# Substitutions in an antibody Fv modelled against RelE

The target was RelE, a toxin-antitoxin translational repressor from the Patescibacteria group: MNVLLTPAASKQLTKLPRVTHSRIFRKLIFLKENPFVGKSLKRNLKAHYSLRAWPYRILYTIIKNKQIILVTAIEHRQGVYK

The starting binder was an antibody Fv: VH: QVQLKESGPGLVAPSQSLSITCTVSGFSLTSNRVNWIRQPPGKGLEWLGMIGLNGSTTYNSALKSRLSITKDNSKSQVFLKMNSLQTDDTARYYCARAIYDEEYDEFIDYWGQGTLVTVSA VL: DIQMTQTTSSLSASLGDRVTISCRASHDIGYELNWYQQKPDGTLKLLIYYAKRLESGVPSRFSGSGSGTDYSLTISNLEQEDVATYFCQQNLDLSITFGGGTKLEIK

A model of the two together, with the target as the first chain:
């Protein structure tokens, strides 16, 4: 599957420190081959998944009929670190 | 029990190609990525590349033009090919499994014993 | 690429000693550091992952420490079986790289 980022997610990624940026990039490469590795956000966000990249998380959805993994956000967990 | 074993030609002439087979057991090549690493005699470890779950590859940029990694999931085998060998390609060649952990990401956890390849006229 | 440096290439110590092996990264690697043991016969084994996490089956006398660019492997109560070469490896980039190794010998 191809991994695509929304404009918002792409902007969030470019703001990250180098180490965090590299860690997230590695996880996106792994995600490309293993789309269901993330935790399902079933009852709150159907068809959405969360992949851990402490202190951030990668929110994504799978558009199966187009074979696309769409990354919708890269967010700091609970804002603990701001 | 996770095991990896390399099988290679031992001796190869310069300008020829190297082919090494890594046979794995105790895990599936559809569940774990495999890396190739070499060590010249008396020297350190050099990463060559990796093959992913669906057969995608990443190579050491310095060696990319000479390397090809493929696999056969049904035979539990990973193949390394290196072209245009020179004497400084003499090394022990290893294959190694990578395991994914949700918290600690992917890392190499098991190595093959390595196979020595000597490039000499 | 991230360069890994182990400035001590060879180290001699006595049985029962506490030994520390250092590793430095050219860039901050955020604990994405592993330690491997290579026995004299060439066999390799994972000791430590994520800078500080002990792999299953590895004796508790091995420990990892450090952050940022500076990391260490410590062996307490050195035993004869610990004669080996120890490699650090950065695990941050897809293009993984190793330190040059530190050969540990018993006096």
């Amino acid at each position: 599957m191809n991994v695509l980022l929304t404009p918002a997610a792409s902007k969030q990624l470019t703001k990250l420190p180098r180490v965090t940026h590299s860690r997230i990039f590695r996880k996106l490469i792994f995600l490309k081959e293993n789309p269901f590795v993330g935790k399902s956000l079933k009852r709150n966000l159907k068809a959405h998944y969360s992949l851990r990249a402490w202190p951030y998380r990668i929110l994504y959805t799978i558009i199966k009929n187009k074979q696309i993994i769409l990354v919708t956000a890269i967010e700091h967990r609970q804002g603990v670190y701001k | 029990q996770v095991q990896l074993k390399e099988s290679g030609p031992g001796l190869v002439a310069p300008s020829q190609s190297l082919s090494i087979t890594c046979t794995v057991s105790g895990f599936s090549l559809t569940s774990n990525r495999v890396n190739w690493i070499r060590q010249p005699p008396g020297k350190g470890l050099e990463w060559l590349g990796m093959i992913g779950l669906n057969g995608s590859t990443t190579y050491n940029s310095a060696l990319k033009s000479r390397l090809s990694i493929t696999k056969d999931n049904s035979k539990s085998q990973v193949f390394l090919k290196m072209n245009s060998l020179q004497t400084d390609d003499t090394a022990r060649y290893y294959c190694a499994r990578a395991i994914y952990d949700e918290e600690y990401d992917e890392f190499i956890d098991y190595w093959g014993q390595g196979t020595l390849v000597t490039v000499s006229a | 690429d991230i360069q890994m440096t182990q400035t001590t290439s060879s180290l001699s110590a006595s049985l029962g000693d506490r030994v520390t092996i250092s590793c430095r990264a050219s860039h901050d690697i955020g604990y994405e550091l592993n330690w491997y043991q290579q026995k004299p016969d060439g066999t390799l084994k994972l000791l430590i992952y994520y800078a500080k996490r002990l792999e299953s089956g590895v004796p508790s006398r091995f420990s990892g420490s450090g952050s940022g660019t500076d990391y260490s492997l410590t062996i307490s109560n050195l035993e004869q079986e610990d004669v080996a070469t120890y490699f650090c490896q950065q695990n941050l980039d897809l293009s993984i790289t190793f330190g040059g190794g530190t050969k540990l010998e018993i006096k």

The site was a largely basic, helical surface of RelE, with R23, R26 and K27 lying between V19 at one end and I29, F30 and the acidic E33 at the other. Binder residues are marked HC (heavy chain) or LC (light chain) and numbered sequentially along each chain; unmarked residues belong to the target.

At the start, HC R33 and HC Y100 both lay against F30, while HC R33 and CDR-H2 converged on E33. HC D105 paired with K27, LC E32 paired with R23 and R26, and LC L92 and LC L94 rested along the helix. All structures and outcomes described here were computed, and none was measured.

## HC Y100I

The first mutant changed Y to I at HC position 100, and its predicted interface was far worse than that of the starting design, which remained the template. In CDR-H3, the tyrosine had covered F30 and V37. With isoleucine, no reliable binding mode emerged, suggesting that a shorter, branched side chain could not replace the ring on this hydrophobic patch.

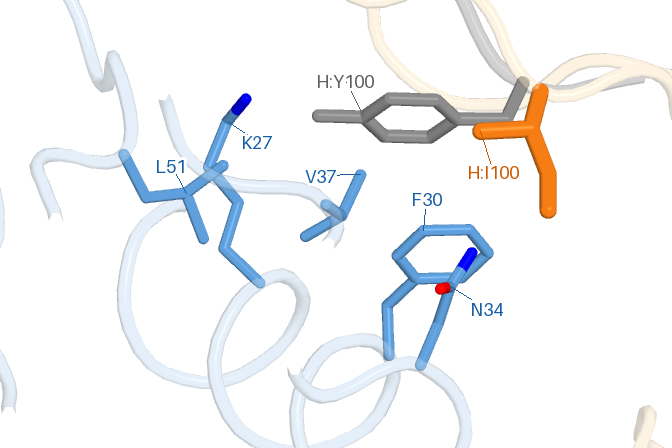
HC Y100I is overlaid on the template's pose near F30 and V37, with the old side chain gray, the new one orange and target residues blue. These views use one predicted model apiece and draw its polar contacts as dashes; the text follows the consensus of the predictions, so the two can differ.

## LC E32Q

With E to Q at LC position 32, predicted affinity rose above the template's. The CDR-L1 glutamate had formed salt bridges with R23 and R26, whereas glutamine only grazed them. R23 gained a backbone hydrogen bond with HC E103 and packing from HC D105, and LC L94 reached F25, although HC E106 lost its hold on R26 and F30. Removing the charge may have freed R23 to engage CDR-H3. This mutant became the template.

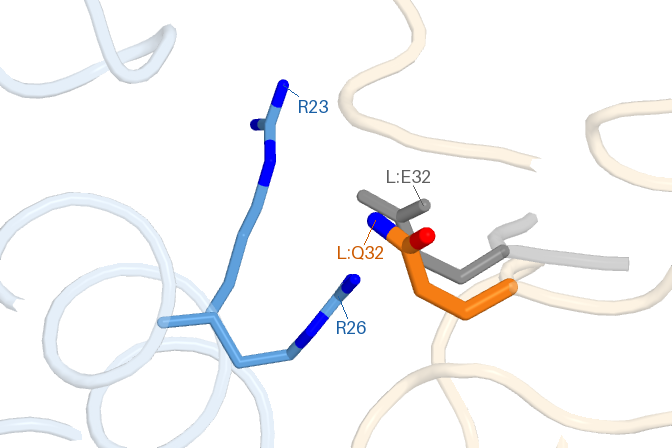
LC E32Q is shown with target R23 and R26.

## HC G52K, LC D28V and LC D93L

When the binder carried G to K at HC position 52, D to V at LC position 28 and D to L at LC position 93, its expected affinity fell steeply. LC D28 had rested on V19, while HC G52 skirted E33 and LC D93 skirted S22 and R26. The mutant could not be placed with confidence. Its more positive charge may have suited the basic helix poorly, but no single substitution could be blamed.

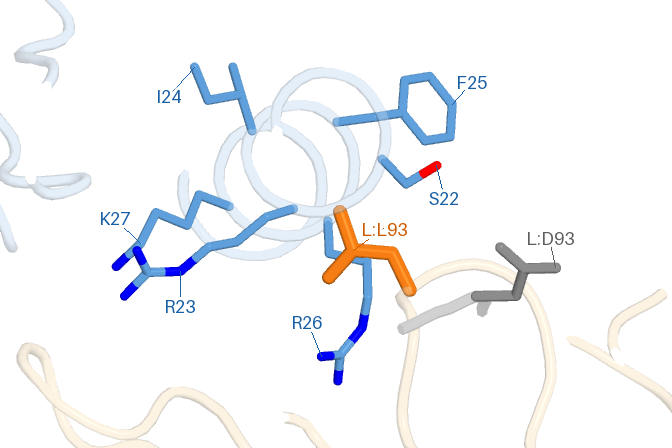
LC D93L is overlaid on the template's pose near target S22, R23 and R26.

## HC E106N, LC I29L and LC D93N

For E to N at HC position 106, I to L at LC position 29 and D to N at LC position 93, the modelled interface was much poorer than the template's. The old contacts had all been marginal: HC E106 with R26 and F30, LC I29 with V19, and LC D93 with S22 and R26. Yet no convincing complex remained. Losing two acids near R26 may have mattered, as may reshaping CDR-L1.

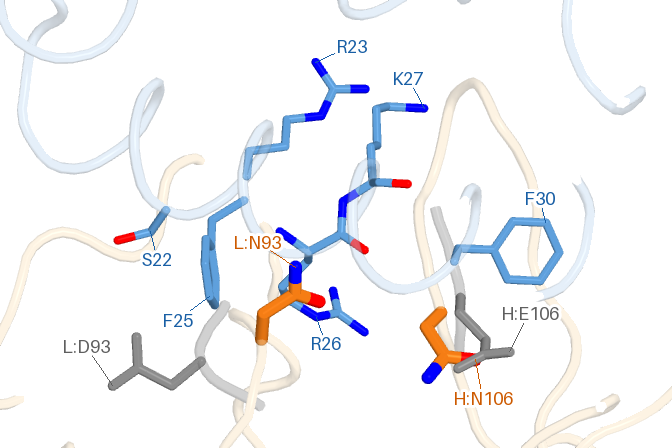
LC D93N and HC E106N are superposed on the template's pose beside target S22, R26 and F30.

## HC R33Y, LC Q32D and LC R53K

The mutant combining R to Y at HC position 33, Q to D at LC position 32 and R to K at LC position 53 sank far below the template in predicted affinity. Its position on RelE was uncertain. HC R33, in CDR-H1, had supplied both packing against F30 and a salt bridge to E33, whereas LC Q32 only brushed R23 and R26 and LC R53 had no stable partner. Tyrosine cannot form that bridge, making it a plausible but unproven cause.

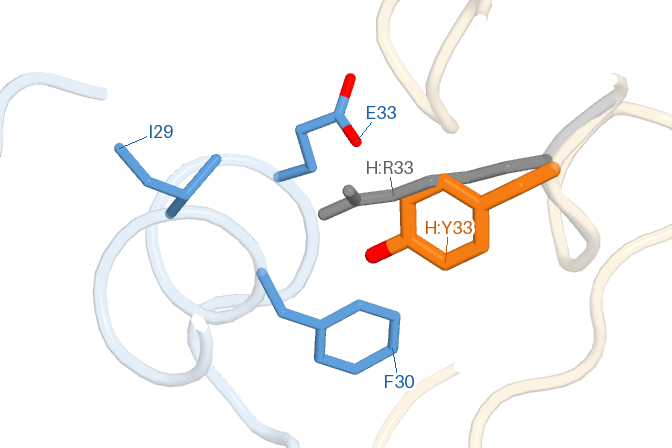
HC R33Y is overlaid on the template's pose beside target I29, F30 and E33.

## HC G52L

Once the binder carried G to L at HC position 52, its computed affinity fell. Leucine pressed against E33, which glycine had hardly reached, but HC N54 and HC S56 lost their hydrogen bonds to that residue. Farther away, HC E106 regained F30, and LC G30 replaced HC E103 in bonding to R23. On this template, the added bulk in CDR-H2 apparently cost more in polar contacts than it returned in packing.

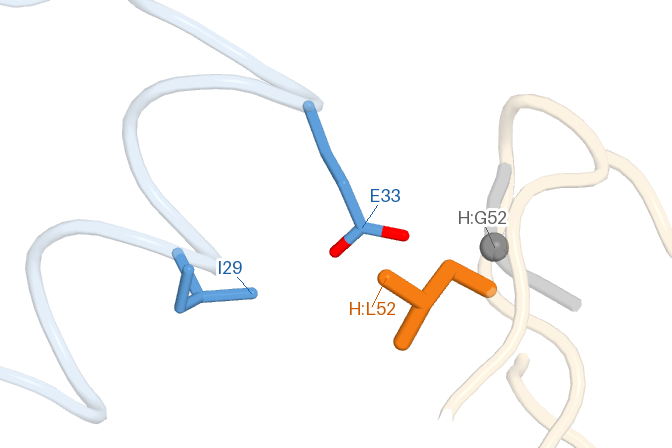
HC G52L is shown with target I29 and E33.

## LC D28V

The predicted interface for D to V at LC position 28 was better than the template's. The aspartate had lain against V19; in a shifted pose, valine met W54 in a target loop, a reasonable partner for a nonpolar side chain. HC D105 gained a salt bridge to R26, HC E102 reached K39 and HC E106 met F30, while two hydrogen bonds to K27 and one to E33 disappeared. The benefit may have come from this wider reseating. The mutant became the template.

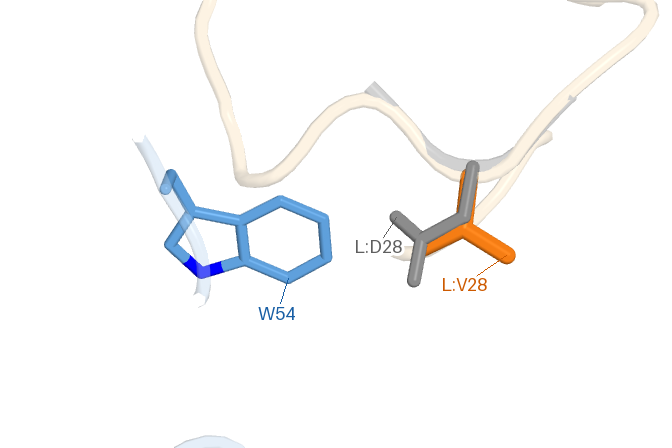
LC D28V is shown beside target W54, with the old binder laid onto the new pose.

## HC T58G, HC E103K and LC L94F

With T to G at HC position 58, E to K at HC position 103 and L to F at LC position 94, modelled affinity dropped far below the template's. HC T58 had grazed I29, HC E103 had made a backbone hydrogen bond with target R52, and LC L94 had leaned on R26. No dependable pose was found. Charge reversal near an arginine and crowding against the helix were both possible causes.

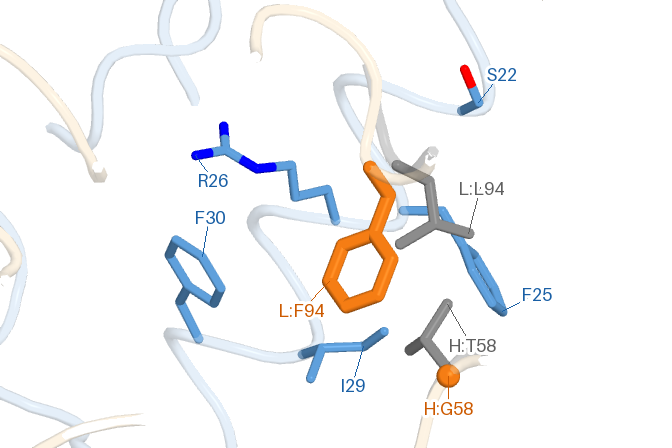
LC L94F and HC T58G are overlaid on the template's pose near target R26, I29 and F30.

## HC G52L, HC L53R and LC V28D

When the binder took G to L at HC position 52, L to R at HC position 53 and V to D at LC position 28, its expected affinity rose. Where glycine had scarcely met E33, HC L52 now spanned I29, F30 and E33. HC R53 kept its predecessor's packing and backbone hydrogen bond with E33 and added a salt bridge. The restored LC D28 stayed against W54.

HC M50 and HC T58 also closed onto F30 and I29, respectively, while HC S56 released E33 and HC E106 released F30. Since HC L52 alone had been unfavorable earlier, its value seemed to depend on its neighbors or on the shifted pose. All three substitutions passed into the new template.

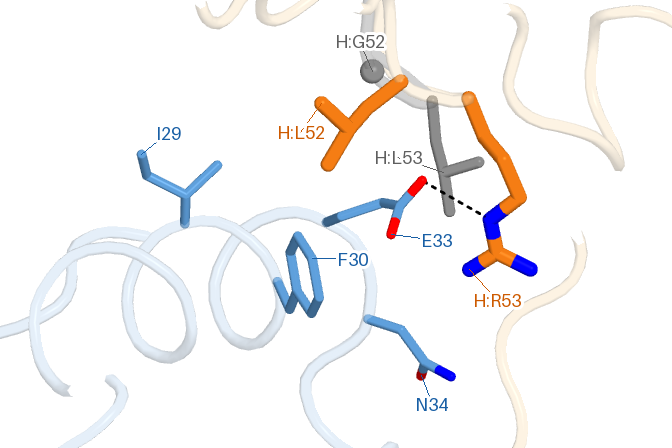
HC L53R and HC G52L are shown with target I29, F30, E33 and N34.

## HC L52G, LC D28F and LC Y50H

For L to G at HC position 52, D to F at LC position 28 and Y to H at LC position 50, the computed interface was far inferior to the template's. HC L52 had covered I29, F30 and E33, LC D28 had touched W54, and LC Y50 in CDR-L2 had hydrogen-bonded to target R52. The mutant had no well-defined pose, perhaps because three separate contact points were disturbed together.

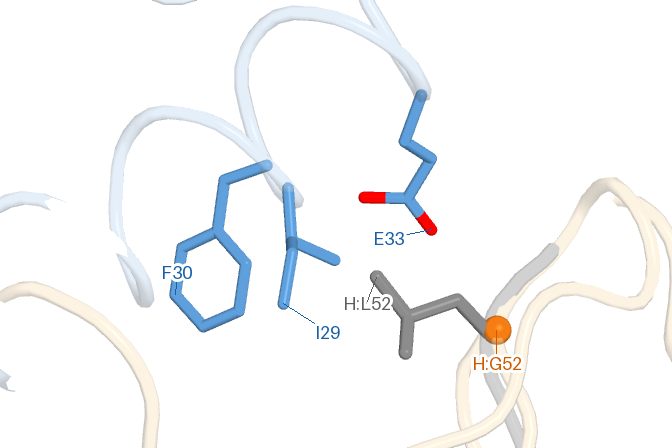
HC L52G is superposed on the template's pose beside target I29, F30 and E33.

## LC L94F

With L to F at LC position 94 alone, predicted affinity sank far below the template's. The CDR-L3 leucine had lain against R26, and phenylalanine gave no trustworthy complex. A rigid ring probably did not fit there, which could also have contributed to the earlier loss when this substitution came with two others.

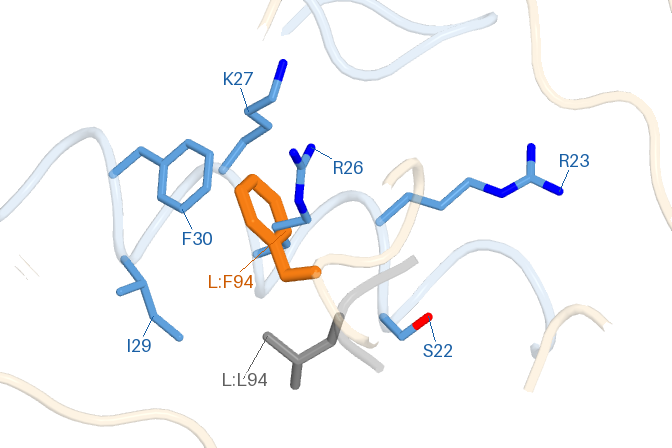
LC L94F is overlaid on the template's pose near target S22, R26 and I29.

## HC R33K, HC T58K and LC Y31V

When the binder carried R to K at HC position 33, T to K at HC position 58 and Y to V at LC position 31, its modelled affinity fell sharply. HC R33 had engaged F30 and E33, HC T58 had contacted I29, and LC Y31 had lacked a consistent partner. The new contacts could not be assigned reliably. Lysine kept the charge at HC position 33 but lacked arginine's flat guanidinium group, and a second lysine beside I29 may have compounded the problem.

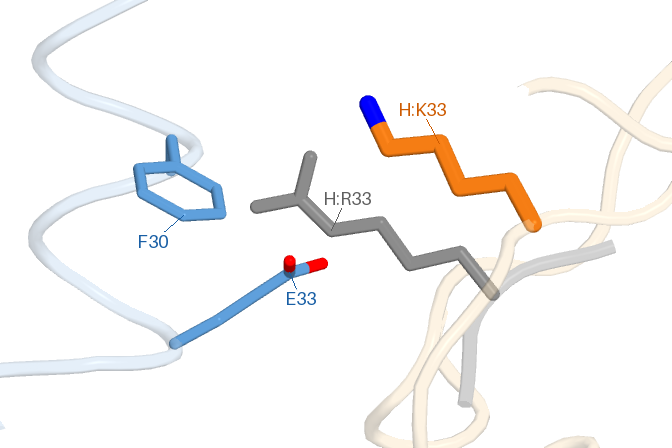
HC R33K is shown with target F30 and E33.

## HC R53T

The predicted interface for R to T at HC position 53 was about equal to the template's. Threonine preserved the packing and backbone hydrogen bond with E33 and replaced the salt bridge with another hydrogen bond. HC E102 also gained a salt bridge to target R52. A positive charge at HC position 53 thus appeared dispensable, though the template kept its arginine.

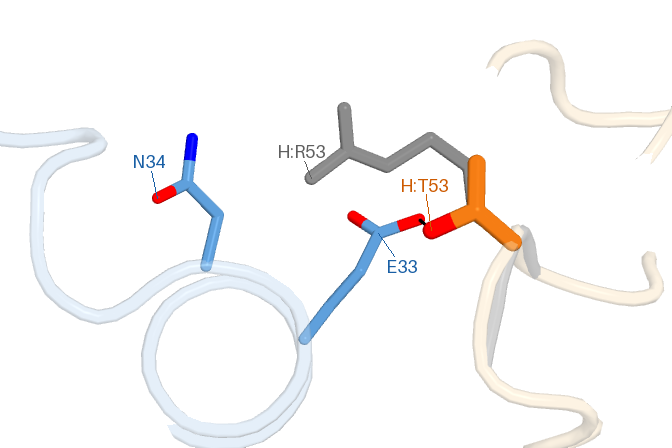
HC R53T is shown with target E33 and N34.

## LC L94Y

The mutant with Y in place of leucine, L to Y at LC position 94, fell far below the template in expected affinity. Leucine's contact with R26 gave way to an unresolved binding mode. Tyrosine's hydroxyl offered no rescue, strengthening the inference that an aromatic ring was too bulky here.

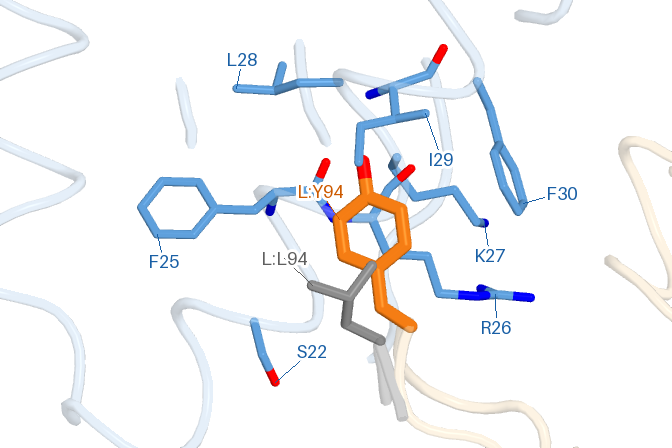
LC L94Y is overlaid on the template's pose near target F25, R26 and I29.

## HC D105Y

Once the binder carried D to Y at HC position 105, its predicted affinity dropped steeply. The CDR-H3 aspartate had formed salt bridges with both R26 and K27; tyrosine instead lay against R23 and R26, and the pose moved. HC E102 and HC E106 took over the bridges to K27 and R26, respectively, but HC R33 and HC M50 lost F30 and HC L52 lost I29. The replacement ion pairs apparently could not make up for that hydrophobic packing.

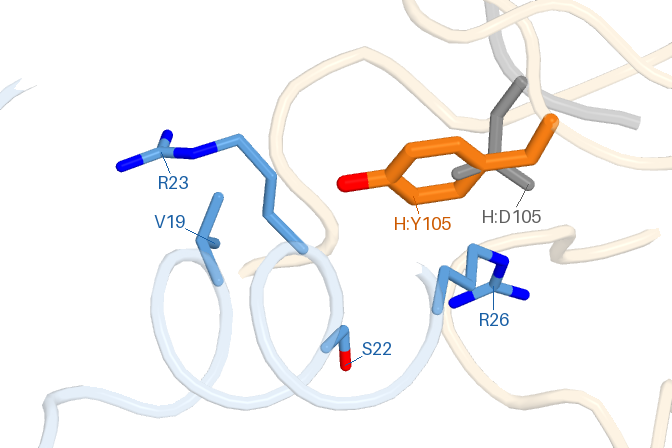
HC D105Y is shown near target R23 and R26, with the old binder laid onto the new pose.

## HC R53Y, LC G30K and LC Y31W

For R to Y at HC position 53, G to K at LC position 30 and Y to W at LC position 31, the modelled interface was much worse than the template's. HC Y53 retained the packing and backbone hydrogen bond with E33 but no salt bridge. LC K30 lay against W54, which glycine had only brushed, and LC W31, like the tyrosine, found no steady partner. LC D93 lost its hydrogen bond to S22. These modest changes did not explain so large a loss, especially as threonine had managed without the same salt bridge.

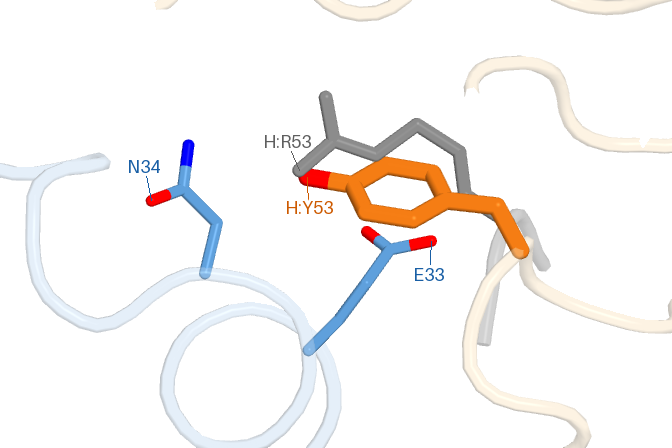
HC R53Y is shown with target E33 and N34.

## The final design and what the predictions favored

The best design overall came from the mutant combining HC G52L, HC L53R and LC V28D: VH: QVQLKESGPGLVAPSQSLSITCTVSGFSLTSNRVNWIRQPPGKGLEWLGMILRNGSTTYNSALKSRLSITKDNSKSQVFLKMNSLQTDDTARYYCARAIYDEEYDEFIDYWGQGTLVTVSA VL: DIQMTQTTSSLSASLGDRVTISCRASHDIGYQLNWYQQKPDGTLKLLIYYAKRLESGVPSRFSGSGSGTDYSLTISNLEQEDVATYFCQQNLDLSITFGGGTKLEIK

It differed from the start by HC G52L, HC L53R and LC E32Q, since LC position 28 had reverted. Its interface was confidently modelled and predicted to be far better than the original.

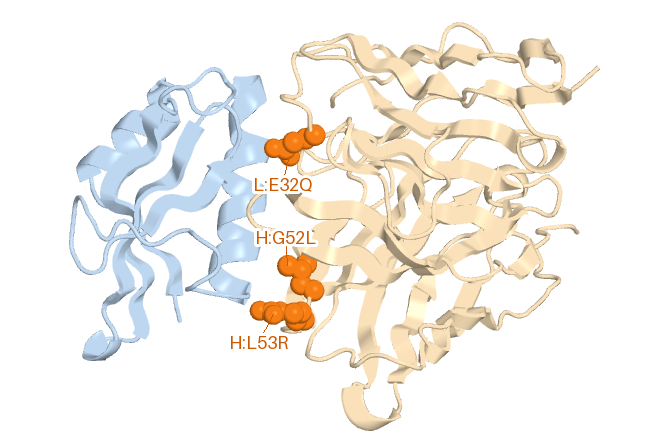
The final complex is shown with the target pale blue, the binder pale orange and side chains that differ from the start as orange spheres.

The predictions favored a binder that enclosed I29 and F30 while giving E33 polar partners. That meant an aromatic HC Y100, an arginine at HC position 33 and, in the final setting, nonpolar packing from HC M50 and HC L52. Either arginine or threonine served at HC position 53, each bonding to E33.

Along the basic stretch, the models preferred a short acid at HC position 105 for R26 and K27, but neutral glutamine over glutamate at LC position 32, so a salt bridge was not automatically a gain. Leucine suited LC position 94, and both valine and aspartate at LC position 28 could meet W54. The clearest things to avoid were aromatic rings at LC position 94, tyrosine at HC position 105 and isoleucine at HC position 100. Replacing HC R33 or stripping several acids from the loops facing the helix also looked unfavorable, though that evidence came only from combined substitutions.